# Mutational analysis of a minibinder against a Pseudomonadaceae acetyltransferase

A proline at the end of a surface loop marks the site addressed here, on an acetyltransferase from Pseudomonadaceae. All structures and binding outcomes below come from computation, not experiment.

Target sequence: MEPILKLDSARLRMRQWRDDDLPAFARMSADPRVMRYFPKPLSHLESAAMIGRLRGHFAELGFGLWALERKDTGEFIGFTGLHVVGFKAPFTPAVEIGWRLAYDHWGLGFASEAAWTALGCGFERLELKEIVSFTAVNNQPSQKVMQAIGMQQDESGSFDHPNLEDGHPLKPHVLYRISHEQWLKTLKP

Starting binder, 66 residues: DESAVERFEKLFERLLREGMSPARAWFEILKLYQKYRETDKDPKQNKSVRKFLQRYRDWFDFDEFR

The predicted pose of the binder on its target:
């Protein structure tokens, strides 16, 4: 299997991370509006370490969370892609789809656009049969993206995130799924 | 006679001997497990293959990004 180092959507280049992405990525990762549904914002050092781990996923598996660049401005705006789930839960082992955008680029359909492109890659190029996504139950913006790309909530699959302590407001999570067959149906409604 | 776990273990070892990295070999087995789970409804064998995959998953450092 050849590495999938880049993808394209209508408005976005989905590309490999660059060292000069760090200032913008650290800024968005410190933004409480972006990080509202994550345990805490990232420090600059933590942001750099995360880019390193995301590059590592590409190096090991040939796919990952692509850096997003707007074609019209050349700006880095966040990331979207596929990742092996990093914890153990009843639905794992699994490949998840995820995204995070700088706040100024919300509301323009970029997450859905990039996520839709990533789903096609996962099903057609990686030959996956299922892709999942999950988030805190109160994260409505991300759930809207999951729904927009054709994922369906698995209500019996709701779970408490194992890496958060009991009582943490973000601990309850919802699970969404999409199978290869379901994805094909969204191509031909 | 030969369990699904034994077949996947043999394939994993063969892929490594052929020069595939451990992470890529594990991912190829994950894809086969997804197909196996879709077509084989035997919960005992599915559980065993899942445990095999999770056991070797700890070989790789896939930290949560969320």
């Amino acid at each position: 299997m050849e590495p999938i180092l880049k993808l394209d959507s209508a408005r976005l280049r989905m590309r490999q991370w660059r060292d000069d992405d760090l200032p913008a990525f650290a800024r968005m990762s410190a933004d409480p509006r972006v990080m509202r549904y994550f345990p805490k914002p990232l420090s600059h050092l933590e942001s750099a370490a995360m880019i390193g781990r995301l590059r590592g996923h590409f190096a090991e598996l040939g796919f990952g969370l692509w850096a997003l660049e707007r074609k019209d401005t050349g700006e880095f705006i966040g990331f979207t892609g596929l990742h092996v789930v990093g914890f153990k839960a009843p639905f794992t082992p699994a490949v998840e789809i995820g995204w995070r955008l700088a706040y100024d680029h919300w509301g323009l359909g970029f997450a859905s656009e990039a996520a839709w492109t990533a789903l096609g890659c996962g099903f057609e190029r990686l030959e996956l049969k299922e892709i999942v996504s999950f988030t805190a139950v109160n994260n409505q913006p991300s759930q809207k993206v999951m729904q927009a790309i054709g994922m369906q909530q698995d209500e019996s699959g709701s779970f408490d995130h194992p890496n958060l302590e009991d009582g943490h407001p973000l601990k309850p999570h919802v699970l969404y799924r999409i199978s290869h067959e379901q994805w094909l149906k969204t191509l031909k409604p | 006679d030969e369990s699904a776990v034994e077949r996947f273990e043999k394939l994993f070892e063969r892929l490594l001997r052929e020069g595939m990295s451990p992470a890529r070999a594990w991912f190829e087995i994950l894809k086969l497990y997804q197909k196996y789970r879709e077509t084989d409804k035997d919960p005992k064998q599915n559980k065993s293959v899942r445990k095999f995959l999770q056991r070797y998953r700890d070989w790789f450092d896939f930290d949560e990004f969320r």

The proline is the target's P93. Initially the binder's second and third helices meet around it, while the binder's C-terminal tail reaches a largely hydrophobic pocket. Each design is made from, and compared with, the best so far, called the incumbent. Target residues are identified as such; all others belong to the binder.

## F60V

Per the model, F60V probably leaves recognition of the target intact. Neither side chain makes a steady contact from this position in helix 3, so the lost ring presumably contributes little in this pose. The starting binder remains the incumbent.

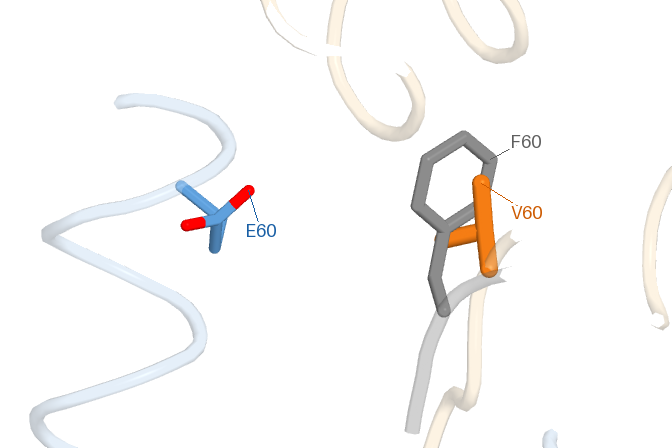
F60V near target E60, with the old side chain gray, the new one orange and target residues blue. In every panel, a dashed line is a polar contact in that particular model; some don't hold up in repeat predictions, and the text doesn't count them.

## R24L + F27I + R66H

With R24L + F27I + R66H, the predicted interaction is undermined. In helix 2, position 24 is peripheral either way, while I27 keeps target L61 and F63 but loses target L128. In the tail, H66 trades a salt bridge to target E96 for a hydrogen bond and leaves target F38. Either change could be costly, and all three mutations are discarded.

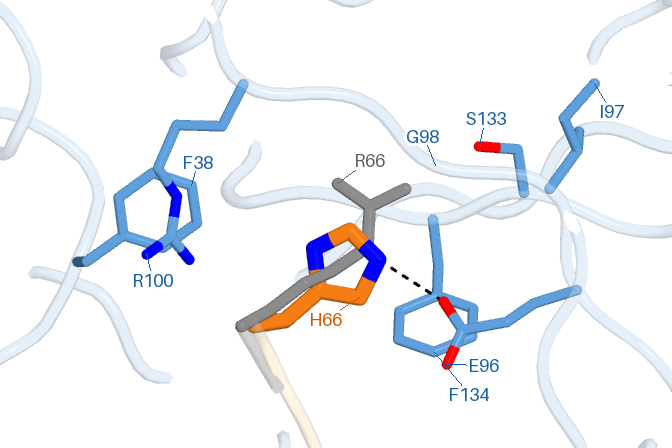
R66H with target F38, E96, R100 and F134.

## L30I

The L30I variant is expected to bind less tightly than the incumbent and is dropped. Both isomers pack from helix 2 against target P93, but R50, E64 and D58 lose polar contacts, to target T92, N163 and K88 respectively. Branching close to the backbone may change how the helix seats on the proline.

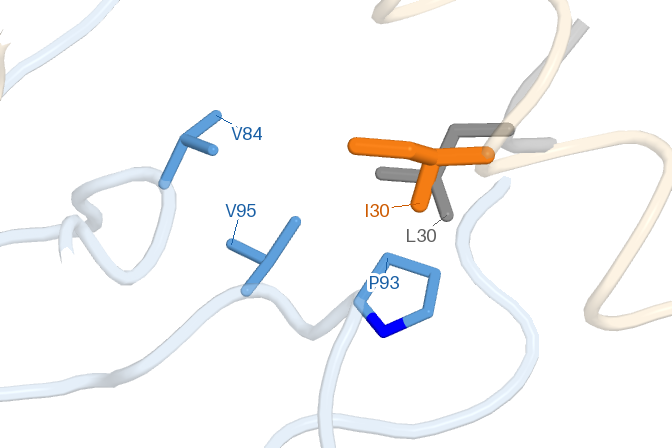
L30I with target V84, P93 and V95.

## F27G + F65L

F27G + F65L greatly destabilizes the modelled complex and is rejected. Before mutation, F27 covers target L61, F63 and L128, and F65 fills the pocket formed by target M50, L65, F79, H83 and E96. The variant cannot be placed reliably, so its contacts are unknown. Glycine removes a hydrophobic side chain and tends to weaken helices, a plausible but unisolated cause.

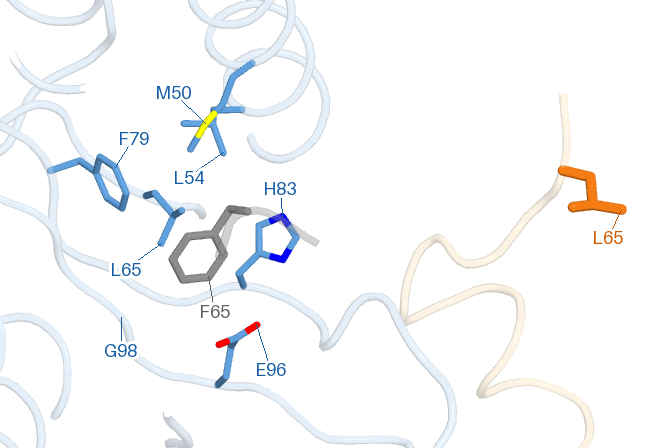
F65L, with the variant laid onto the earlier pose, beside target M50, L65, F79 and H83.

## F62D + E64D

Taken together, F62D + E64D appear binding-neutral in the prediction. Position 62 moves from target L61 and V84 to target G86 and F87, hydrogen bonding to the latter's backbone. Position 64 exchanges target F87, H161 and N163 for target F38 and R100. The tail seems to find an equivalent arrangement, and the incumbent stands.

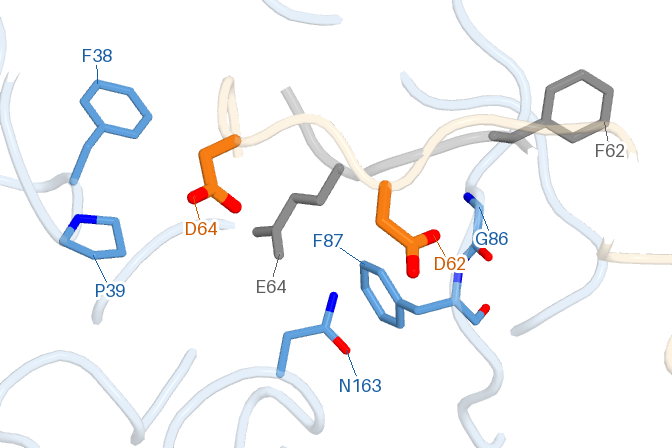
F62D + E64D, with the old binder laid onto the new pose, beside target F38, G86 and F87.

## L16K + E64D

For L16K + E64D, predicted binding improves, giving a new incumbent. Position 16, in helix 1, has no steady target contact before or after. The shorter D64 keeps only the hydrogen bond to target H161, while E38 gains packing against target K129. These contacts do not readily explain the gain, and neither mutation can be credited alone.

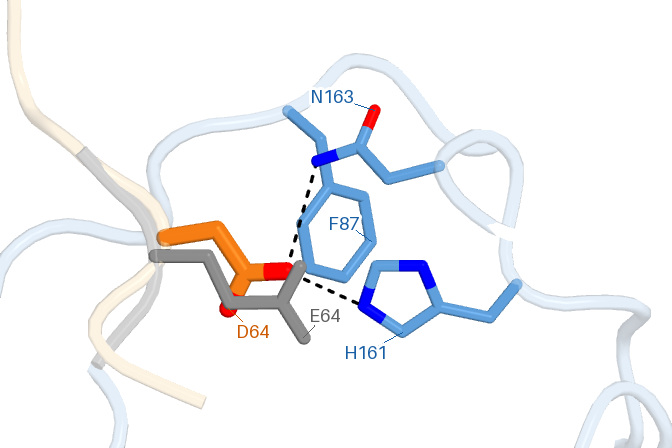
E64D with target F87, H161 and N163.

## L30V + R50W

According to the model, L30V + R50W probably impairs recognition. V30 still touches target P93, but W26 loses target V84. From helix 3, R50 hydrogen bonds to the backbone of target A89, P90 and T92; tryptophan keeps only the last two. Valine branches like isoleucine, so the earlier difficulty may recur, although the two mutations are not separated. Neither is kept.

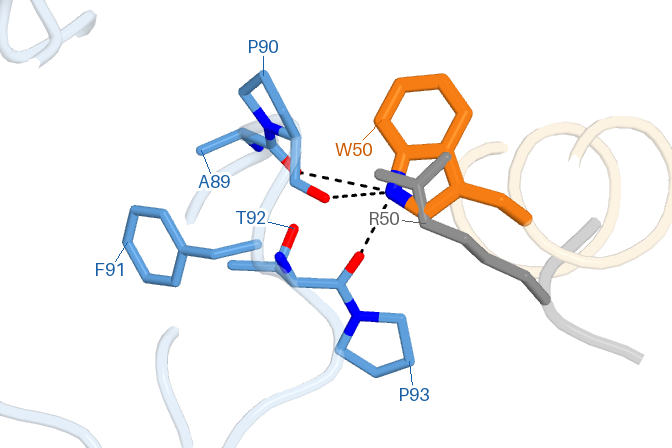
R50W with target A89, P90, T92 and P93.

## R57I

R57I reinforces the computed interaction and joins the incumbent. Arginine at this helix 3 position packs against target K88, another positive residue, whereas isoleucine rests on target G86 and F87. Nearby, Q54 gains a hydrogen bond to the backbone of target A89 and packs on target T92. A compact, uncharged side chain probably lets the helix settle against this loop.

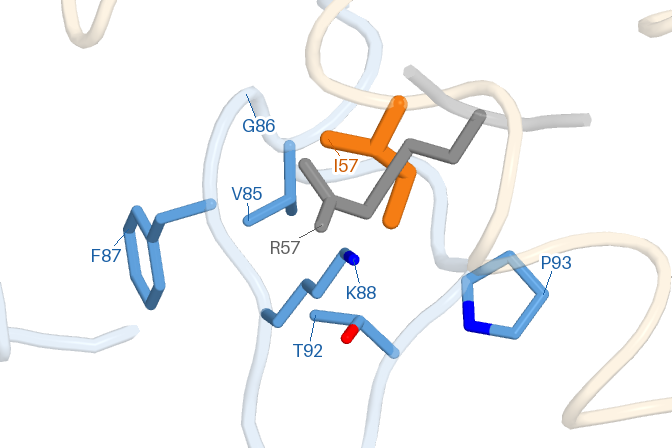
R57I with target G86, F87, K88 and T92.

## L30M + F62I + F65H

The L30M + F62I + F65H variant is predicted to bind about as tightly as the incumbent, which is retained. The pose shifts, though M30 stays on target P93. Position 62 moves from target L61 and V84 to target R53 and H83, and H65 leaves the pocket for target H161 and N163. Gains and losses may cancel; methionine, like leucine, does not branch next to the backbone.

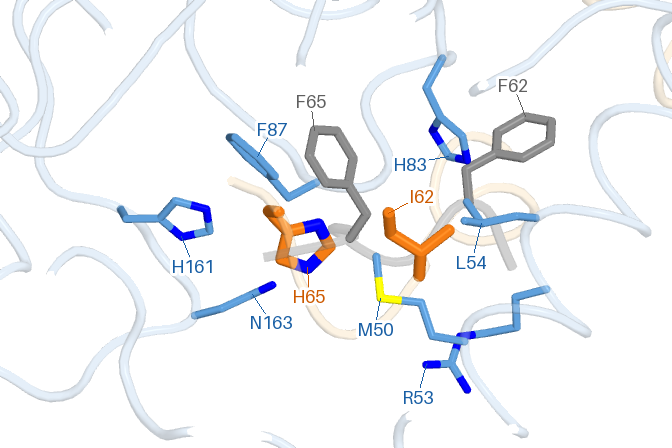
F62I + F65H with target R53, H83, H161 and N163.

## A23Y + L30N

A23Y + L30N strongly destabilizes the predicted complex and is discarded. These helix 2 positions keep their respective partners, target E60 and P93, but R50 loses all three hydrogen bonds to the target's loop. A bulky tyrosine may displace the helix, or polar asparagine may suit the proline poorly; the design cannot distinguish these explanations.

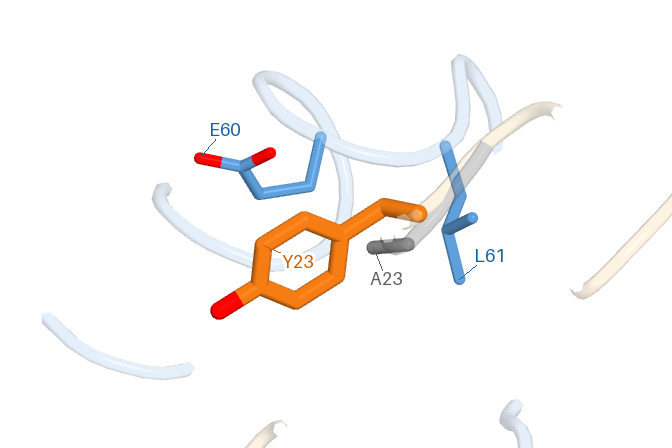
A23Y with target E60 and L61.

## F65N

On its own, F65N appears binding-neutral in the model and is not adopted. Asparagine abandons the pocket and only grazes target R53, while D64 and R66 also lose contacts. The contacts do not explain this tolerance. It suggests that F65 is dispensable here, and points tentatively to F27G in the earlier F27G + F65L result.

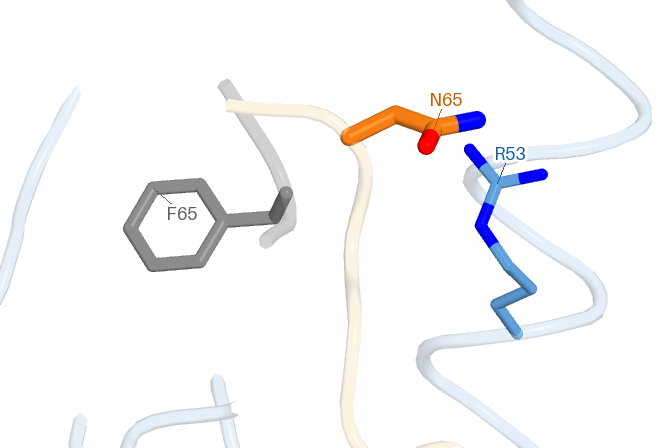
F65N, with the old binder laid onto the new pose, beside target R53.

## E38I + Q54E

With E38I + Q54E, predicted binding suffers, and the incumbent is unchanged. Position 38, in helix 2, packs against target K129 either way, though isoleucine cannot complement its charge. Q54 hydrogen bonds to target A89 and T92, whereas E54 merely brushes the loop. Glutamate lacks the amide donor that backbone carbonyls need, a likely but unisolated contribution.

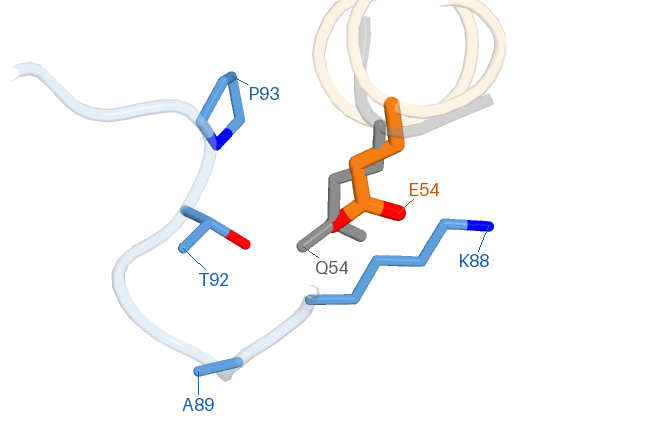
Q54E with target K88, A89, T92 and P93.

## S48A + F62D + R66F

Per the model, S48A + F62D + R66F probably enhances recognition, and this design becomes the incumbent. Position 48, in helix 3, makes no steady contact either way. Position 62 moves from target L61 and V84 to target R53, whose charge suits aspartate. F66 gives up arginine's salt bridge to target E96 and enters the pocket, against target M50, L54, L65, F79, H83 and E96.

F65 relocates to target F38, P39, H161 and L164, while F60 now reaches target V84 and I57 adds target K88 and P93. The reorganized packing plausibly explains the gain, but no mutation is isolated.

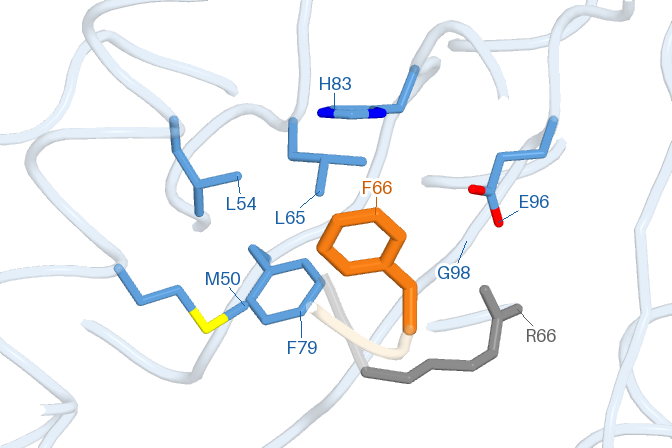
R66F, with the old binder laid onto the new pose, beside target M50, L54, L65, F79 and H83.

## R50Q

Under R50Q, the modelled interaction is essentially undisturbed. Glutamine keeps the hydrogen bonds to the backbone of target P90 and T92, losing the one to target A89 and the packing on P90. Hydrogen bond donation therefore seems more important here than charge. The incumbent keeps arginine.

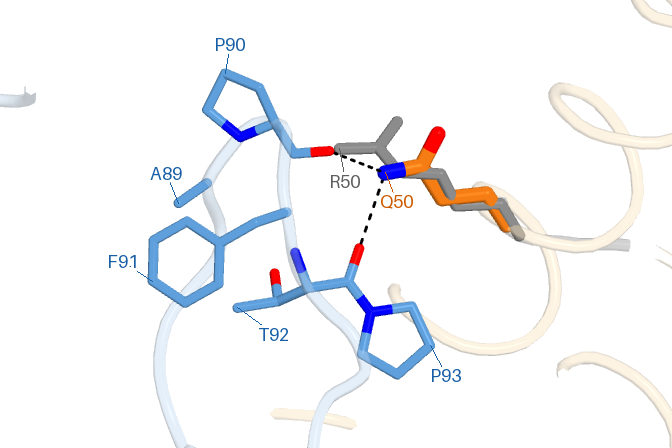
R50Q with target A89, P90 and T92.

## F65Q

The F65Q variant is expected to bind about as tightly as the incumbent and is not carried forward. Glutamine preserves packing on target F38, P39 and H161 and the backbone hydrogen bond to target R100, losing only target L164. This surface apparently does not require an aromatic ring.

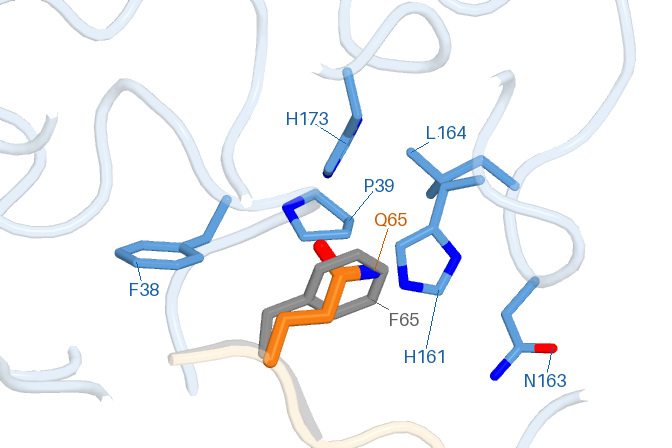
F65Q with target F38, P39, H161 and L164.

## What the target favors

The best design carries L16K + S48A + R57I + F62D + E64D + R66F. It has a confidently modelled interface and is predicted to bind far better than the starting binder.

Final sequence: DESAVERFEKLFERLKREGMSPARAWFEILKLYQKYRETDKDPKQNKAVRKFLQRYIDWFDDDDFF

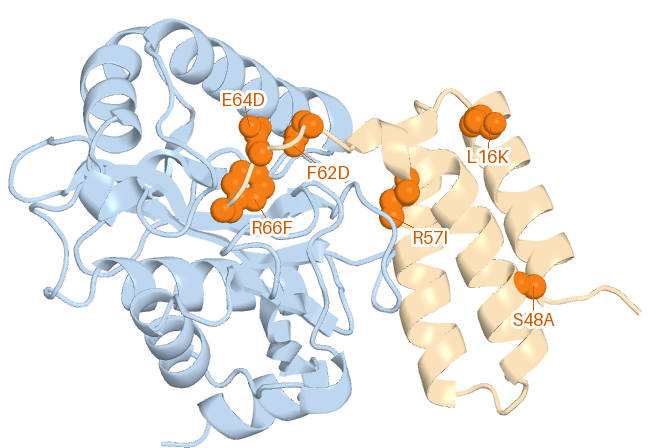
The final complex, with the target pale blue, the binder pale orange and mutated side chains as orange spheres.

The predictions favor hydrophobic packing around target P93, supplied by W26, L30, Y33, L53 and I57, with F27 covering target F63 and L128. Isoleucine in place of arginine at 57 is the only improvement traced to one mutation. The target's loop from A89 to T92 suits hydrogen bond donors: arginine or glutamine at 50, and glutamine at 54. K31, Q34 and R37 add polar contacts to target L126, K129 and E130, although these positions remain untested.

In the tail, the favored arrangement places phenylalanine 66 in the pocket and aspartates 62 and 64 by target R53, while position 65 tolerates polar replacements. The predictions argue against isoleucine at 30 and, less certainly because they occur only in combinations, against valine or asparagine there, smaller residues at 27, tyrosine at 23 and glutamate at 54.